The target was a rhodanese domain-containing protein from Moorella.

Target sequence: MEPAKVMEILEQITSQRIYIEADELDELLQNGPCANMVILDIRNAEAFQAVRIRYSWNLPWDQIGVALKSIPQDKTLLLVCNTGQRASLIGSLLTLLGYRIAILHGGINEYIDLNGAFLERSPVRKLA

Starting nanobody, numbered sequentially along the chain: EVQLVESGGGLVQAGGSLRLSCVASGITIDGYWMAWYRQPPGNERDWVATIQGDRTLYADSVKGRFTVSRDNAKNTLYLQMNSLEPEDTATYYCWDLKSQIWGQGTLVTVSS

This is the structural model for those sequences.
Amino acid sequence: MEPAKVMEILEQITSQRIYIEADELDELLQNGPCANMVILDIRNAEAFQAVRIRYSWNLPWDQIGVALKSIPQDKTLLLVCNTGQRASLIGSLLTLLGYRIAILHGGINEYIDLNGAFLERSPVRKLA
Amino acid sequence: EVQLVESGGGLVQAGGSLRLSCVASGITIDGYWMAWYRQPPGNERDWVATIQGDRTLYADSVKGRFTVSRDNAKNTLYLQMNSLEPEDTATYYCWDLKSQIWGQGTLVTVSS
């Protein structure tokens, strides 16, 4: 790939991506789910089931390619992972495919640490 | 063996309704990412609706007319199609993300 083409791609990716902070997410969700946004948690199913953000969908990052056509392109995808790093990588790829992408800054780990208002956890089971 | 079997297709007049079923075997469908697609004659397969848990998403062309739902006790995914139009004529398929299996499809024909 030519160096000038690489620079063009990098400029496109960085100009089209936004980051959302935990308190901004809480503001967005105060009145229920955001009609123009899909919260897409790209962690594995087990992590999602243990703790998640209300209204979010779970689509593990390694399955995005096969499920991509079942994600509407007319909405912003807010990507959530543990720290935001994998979400930023995957978000760059999805931006090249024409999706509008936002990243939860610091991922769900920071959202938990900041006591995000819309955390949901699975009920604690009694252990024998 | 994972299998998805669609049924409920048929011939219906415009404005009519049909309910499609997708019965799963070899997999439990509770809370999993599942979708309906359709393939109009001579065209590519188009996305219709997605469900995971209590969450649903619809293509703009069917929003307000189609409803996807699930009966976990019967291990069955449904697509309720109301106010059908001739443009809804297609073979309808269900799809499961976990298994990545397609059903065989059920034909819906909407006459004007």

All structures and outcomes were computed rather than measured, with each substitution judged by how a prediction model rated the interface.

## Leucine at 52

Changing the binder's glutamine 52 to leucine, in CDR2, was predicted to destabilize the complex severely. Gln52 had packed against the target's Trp57 and Asn58 and hydrogen-bonded to the Asn58 backbone. Leucine cannot make that bond, which may explain why the variant found no reliable binding position.

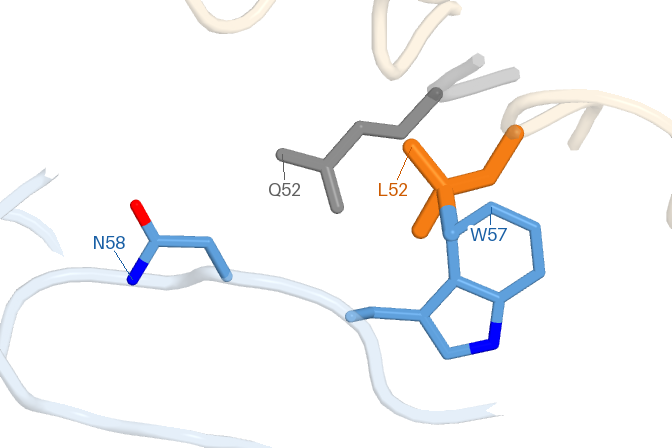
Glutamine 52 to leucine beside Trp57 and Asn58, with the old side chain gray, the new one orange and target residues blue. In every panel, a dashed line is a polar contact in that particular model; the text counts only contacts that most of the models share.

## Leucine at 35

The substitution of alanine 35 to leucine, in CDR1, came out far behind in the prediction. Ala35 had only grazed the target's Ser70, and the variant could not be placed with confidence. There was probably too little room for a branched side chain.

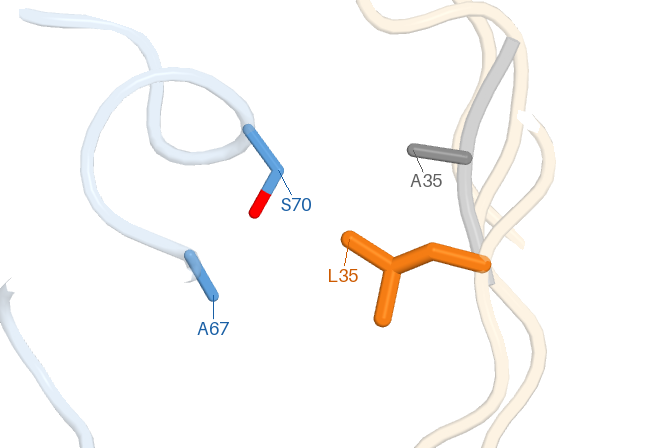
Alanine 35 to leucine, with the target's Ala67 and Ser70.

## Asparagine at 55

With arginine 55 to asparagine, in CDR2, the modelled interface improved. Arg55 had lain against the target's Tyr55, Ser56 and Trp57 and hydrogen-bonded to the Ser56 backbone. Asparagine kept that bond and the Trp57 contact, suggesting that a short, neutral side chain could do the essential work without arginine's charge or flexibility. This variant became the parent, the design on which subsequent substitutions were made.

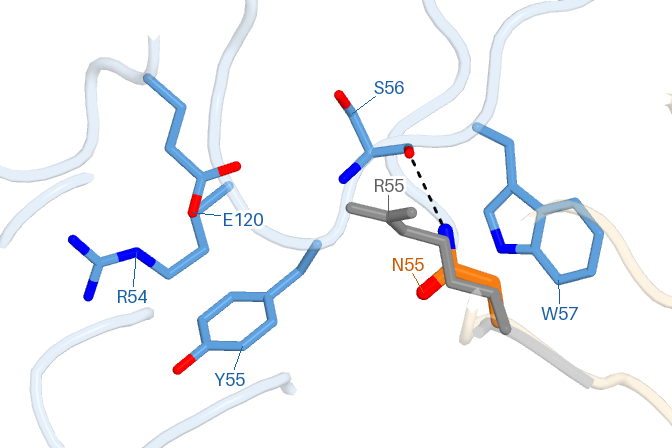
Arginine 55 to asparagine, with the target's Arg54, Tyr55, Ser56 and Trp57.

## Phenylalanine at 33

Tryptophan 33 to phenylalanine, in CDR1, came out ahead in the prediction. Trp33 had reached the target's Leu40, Trp57, Leu59, Ala67 and Ile71 and hydrogen-bonded to Ser70. The smaller ring packed on Trp57, Ala67 and Ser70, while the binder's framework Tyr37 gained a hydrogen bond to Ser70. Phenylalanine may have preserved the aromatic packing while leaving the serine to another partner. It was carried forward.

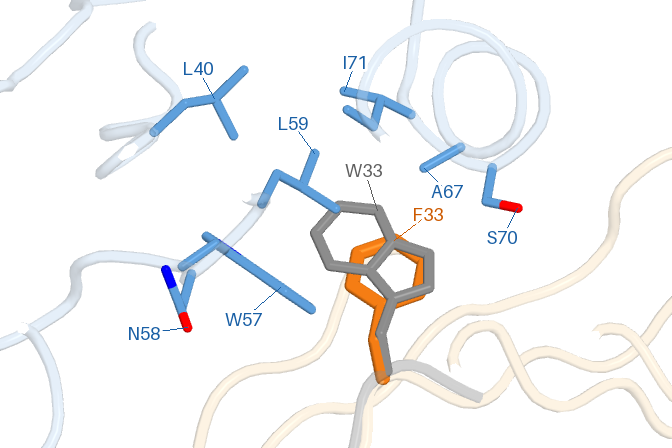
Tryptophan 33 to phenylalanine, with the target's Trp57, Leu59, Ala67, Ser70 and Ile71.

## Phenylalanine at 32, tryptophan at 33

When tyrosine 32 to phenylalanine was combined with phenylalanine 33 to tryptophan, the modelled interface deteriorated. Neither residue at 32 touched the target consistently. Trp33 regained its broad packing and its bond to the target's Ser70, and the binder's Tyr37 lost its own. This fitted the earlier preference for phenylalanine, though a contribution from position 32 could not be excluded.

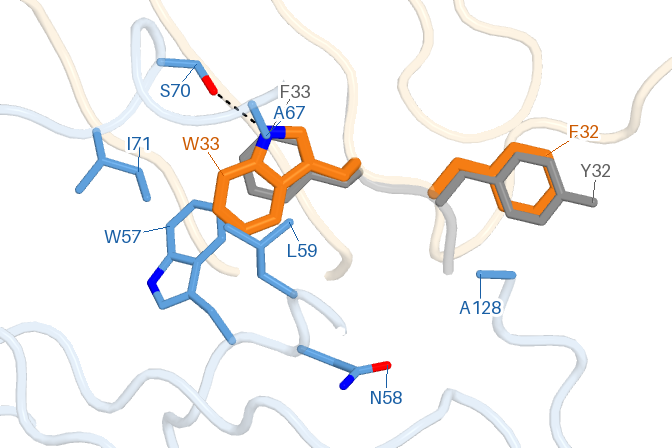
Tyrosine 32 to phenylalanine and phenylalanine 33 to tryptophan, with the target's Trp57, Ala67 and Ser70.

## Leucine at 52, phenylalanine at 55

Together, glutamine 52 to leucine and asparagine 55 to phenylalanine fell far behind the parent in the prediction, with no dependable binding position. Both side chains that had hydrogen-bonded to the target's backbone, at Asn58 and Ser56, were now nonpolar. Leu52 had already been damaging alone, so the effect of Phe55 remained unknown.

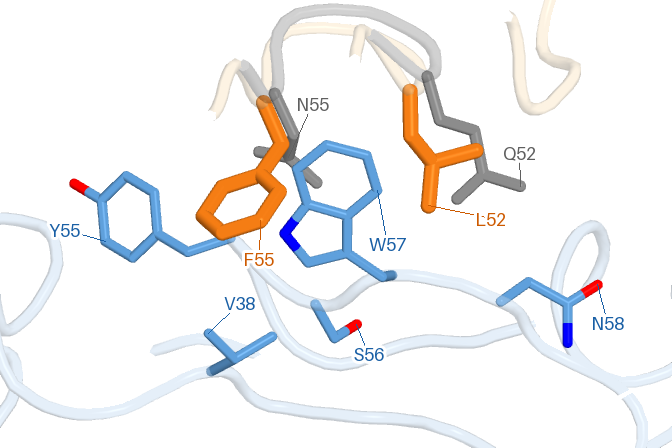
Glutamine 52 to leucine and asparagine 55 to phenylalanine, laid onto the parent's pose beside the target's Ser56, Trp57 and Asn58.

## Tryptophan at 97

In CDR3, leucine 97 to tryptophan was predicted to be strongly destabilizing. Leu97 had rested against the target's Gln63 and Ala67. The variant had no well-defined placement, perhaps because the large, rigid indole could not fit where leucine had.

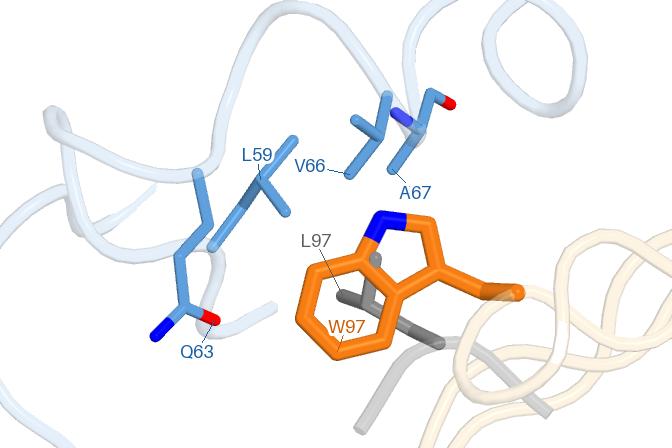
Leucine 97 to tryptophan, with the target's Leu59, Gln63, Val66 and Ala67.

## Aspartate at 32, tryptophan at 33

Pairing tyrosine 32 to aspartate with phenylalanine 33 to tryptophan left the prediction essentially unchanged, and the parent was kept. Trp33 again spread across the target's hydrophobic patch and bonded to Ser70, while Asp32 made no lasting contact. Since tryptophan had otherwise trailed phenylalanine, aspartate may have offset its cost, although the contacts did not show how.

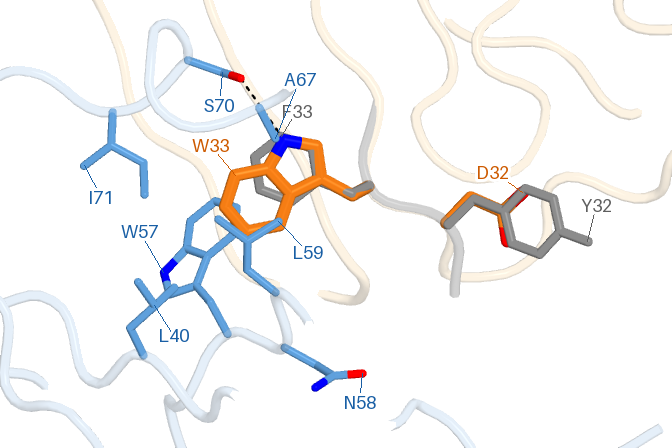
Tyrosine 32 to aspartate and phenylalanine 33 to tryptophan, with the target's Leu40, Trp57, Ser70 and Ile71.

## Aspartates at 31 and 32

Glycine 31 to aspartate and tyrosine 32 to aspartate, both in CDR1, were together predicted to stabilize the complex. Neither original residue had engaged the target steadily. Asp31 merely brushed the target's Gln49, Asp32 made no regular contact, and the binder's Leu97 lost its packing on Ala67. These contacts did not explain the gain, which might have reflected loop shape or longer-range electrostatics. Both aspartates entered the new parent.

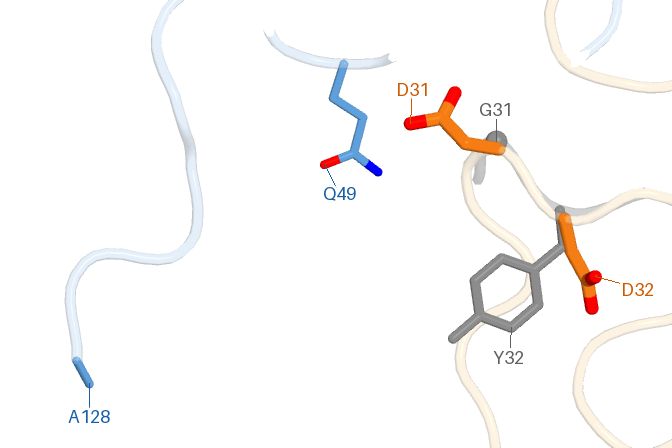
Glycine 31 to aspartate and tyrosine 32 to aspartate, with the target's Gln49 and Ala128.

## Isoleucine at 33

The modelled interface deteriorated sharply with phenylalanine 33 to isoleucine. In the parent, the ring had packed on the target's Trp57, Ala67, Ser70 and Ile71, whereas isoleucine met only Leu59. The binder's Asn55 also lost its packing on the target's Tyr55, and a new salt bridge from the binder's Asp30 to the target's Arg125 did not compensate. Hydrophobicity without a flat ring appeared insufficient.

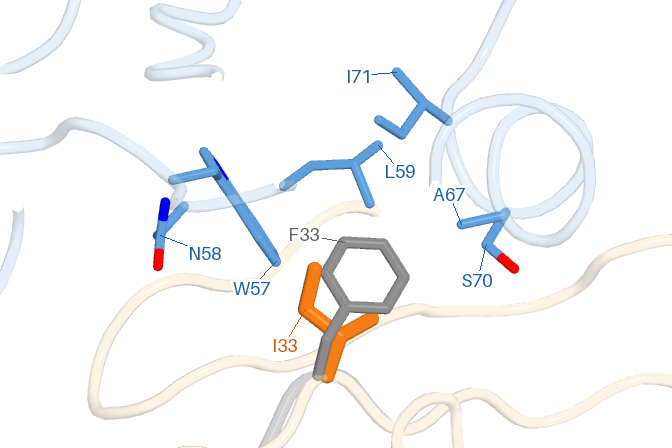
Phenylalanine 33 to isoleucine, with the target's Trp57, Leu59, Ala67, Ser70 and Ile71.

## Asparagine at 95

Tryptophan 95 to asparagine, in CDR3, left the variant far behind in the prediction. Trp95 had covered the helical target residues Val66 and Ala67, but the small polar replacement held no steady contact. The binder's Phe33 also lost Ala67, and its Asn55 lost both packing and a backbone hydrogen bond with the target's Tyr55. The indole therefore seemed to help seat the wider interface.

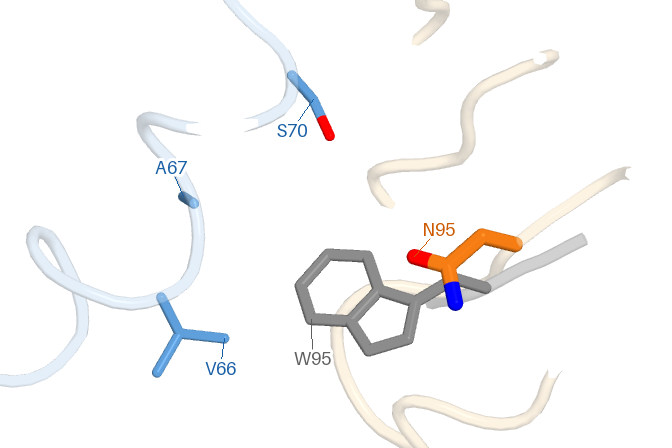
Tryptophan 95 to asparagine, with the target's Val66, Ala67 and Ser70.

## Glycine at 35, leucine at 50

A variant with alanine 35 to glycine and, in CDR2, threonine 50 to leucine came out behind in the prediction. Glycine gave up alanine's light touch on the target's Ser70. Leu50 kept threonine's packing on Trp57 and added Pro72, but could not hydrogen-bond to the Ser70 backbone. The binder's Trp47 lost its bond to that backbone too, and Phe33 parted from Ala67 and Ser70.

New packing by the binder's Tyr37 and Trp95 on Ser70, and by Leu97 on the target's Leu59, was not enough. The lost hydrogen bonds were a plausible cause, but neither substitution was tested alone.

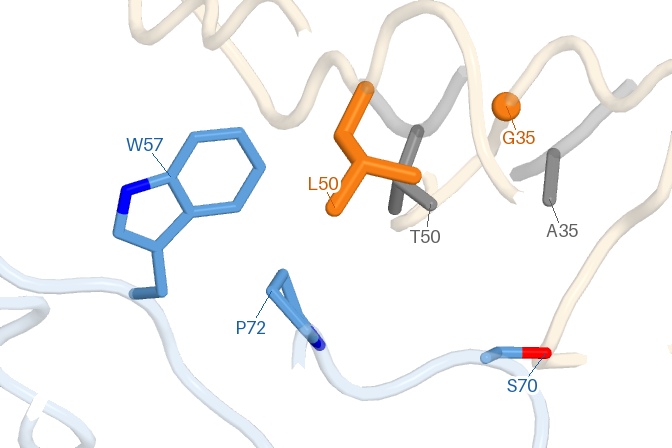
Alanine 35 to glycine and threonine 50 to leucine, with the target's Trp57, Ser70 and Pro72.

## Alanine at 50, tryptophan at 52

Threonine 50 to alanine with glutamine 52 to tryptophan was predicted to destabilize the complex greatly, and no convincing binding position emerged. The pair removed the hydroxyl and amide that had bonded to the target's backbone at Ser70 and Asn58, and added bulk beside Trp57. Either change could have been responsible.

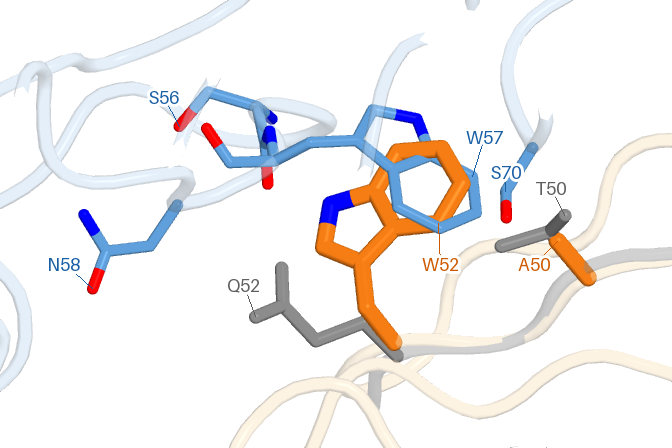
Threonine 50 to alanine and glutamine 52 to tryptophan, laid onto the parent's pose beside the target's Trp57, Asn58 and Ser70.

## Arginine at 97

After leucine 97 to arginine, the modelled interface deteriorated markedly. Leucine had simply packed on the target's Gln63, while arginine hydrogen-bonded to it and packed on Leu59 and Ala67. The added contacts did not account for the result. Holding a long, charged side chain against nonpolar residues may have cost more than the bond returned.

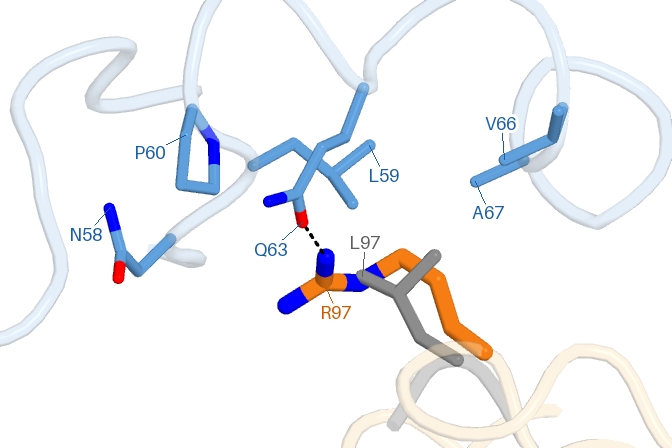
Leucine 97 to arginine, with the target's Leu59, Gln63 and Ala67.

## Methionine at 33

Phenylalanine 33 to methionine trailed the parent in the prediction. Methionine retained the target's Trp57 but not Ala67, Ser70 or Ile71, and the binder's Asn55 lost its bond to the target's Tyr55 backbone. The setback was smaller than with isoleucine, perhaps because the flexible chain could still reach Trp57.

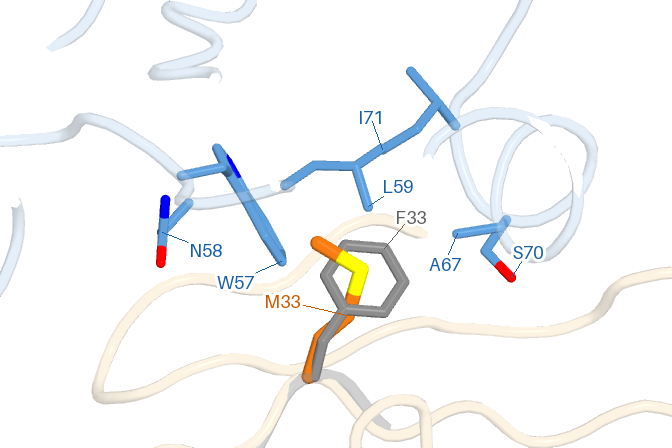
Phenylalanine 33 to methionine, with the target's Trp57, Ala67, Ser70 and Ile71.

## Arginine at 55, glutamate at 97

The prediction put asparagine 55 to arginine, combined with leucine 97 to glutamate, far behind, without a trustworthy placement. In the parent, Asn55 had bonded to the target's backbone at Tyr55 and Ser56, and Leu97 had packed on Gln63. Arginine had been compatible with the starting interface, which cast suspicion on the charge at 97, though the effects were not separated.

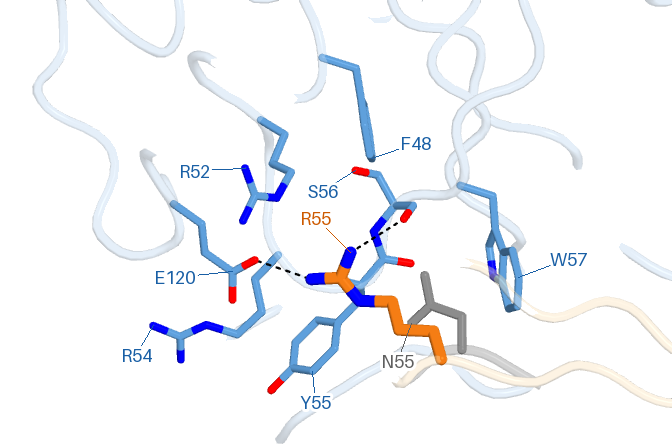
Asparagine 55 to arginine, with the target's Arg54, Tyr55, Ser56 and Trp57.

## Leucine at 33, valine at 50

Phenylalanine 33 to leucine plus threonine 50 to valine was predicted to weaken the complex substantially. Leu33 made only glancing contact with the target's Trp57 and Asn58. Valine, shaped like threonine but lacking its hydroxyl, kept the Trp57 packing and lost the bond to the Ser70 backbone. The binder's Trp47 also lost its bond there, and Trp95 left the target's Val66, although Leu97 gained Leu59. The missing ring and hydroxyl may both have contributed.

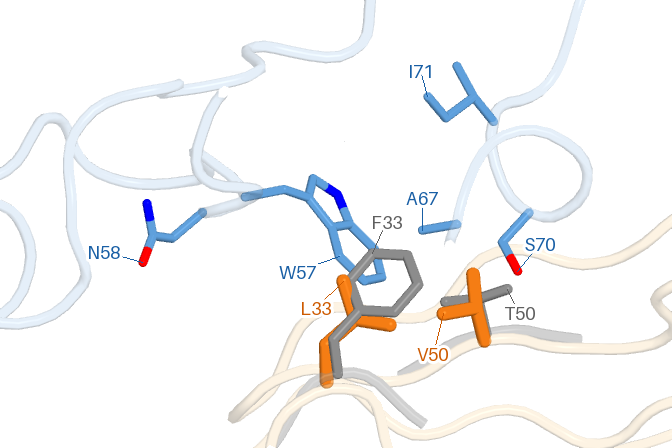
Phenylalanine 33 to leucine and threonine 50 to valine, with the target's Trp57, Asn58 and Ser70.

## Phenylalanine at 52, tyrosine at 100

With glutamine 52 to phenylalanine and, in CDR3, glutamine 100 to tyrosine, the variant came out far behind in the prediction and could not be positioned reliably. Gln100 had only skimmed the target's Gln63 and Val66, whereas Gln52 had bonded to the Asn58 backbone. Losing that bond was the likelier cause, but Tyr100 was never examined alone.

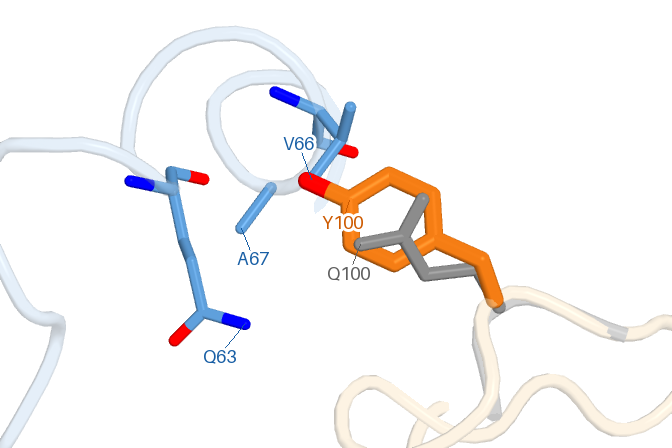
Glutamine 100 to tyrosine, laid onto the parent's pose beside the target's Gln63, Val66 and Ala67.

## The design and its target

The best design carried Asp31, Asp32, Phe33 and Asn55. It came out far ahead of the starting nanobody in the prediction, with a confidently modelled interface.

Final sequence: EVQLVESGGGLVQAGGSLRLSCVASGITIDDDFMAWYRQPPGNERDWVATIQGDNTLYADSVKGRFTVSRDNAKNTLYLQMNSLEPEDTATYYCWDLKSQIWGQGTLVTVSS

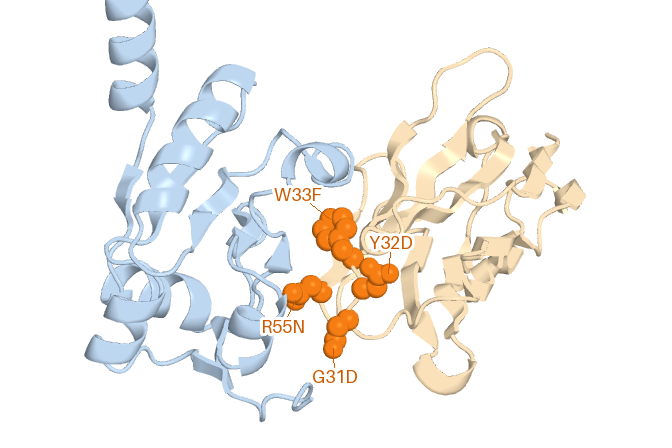
The final complex, with the target pale blue, the binder pale orange and side chains that differ from the start as orange spheres.

The predictions favored a binder that surrounded the target's Trp57 and hydrogen-bonded to exposed backbone. In CDR2, this meant asparagine at 55 for the target's Tyr55 and Ser56, glutamine at 52 for Asn58, and threonine at 50 for Ser70. The binder's framework Tyr37 and Trp47 also bonded to Ser70, and its Leu57 packed on the target's Val38, Trp57 and Pro72, though these three were never varied.

For packing, the predictions preferred phenylalanine at 33, tryptophan at 95 against the target's Val66 and Ala67, leucine at 97 and a small alanine at 35. The aspartates at 31 and 32 were favored as a pair, for reasons that remained unclear.

The changes to avoid, by the same predictions, were hydrophobic replacements at 52, aliphatic side chains at 33, added bulk at 35, a small polar residue at 95, and large or charged residues at 97. Removing the hydroxyl at 50 also looked unfavorable, although it was only tried alongside other substitutions.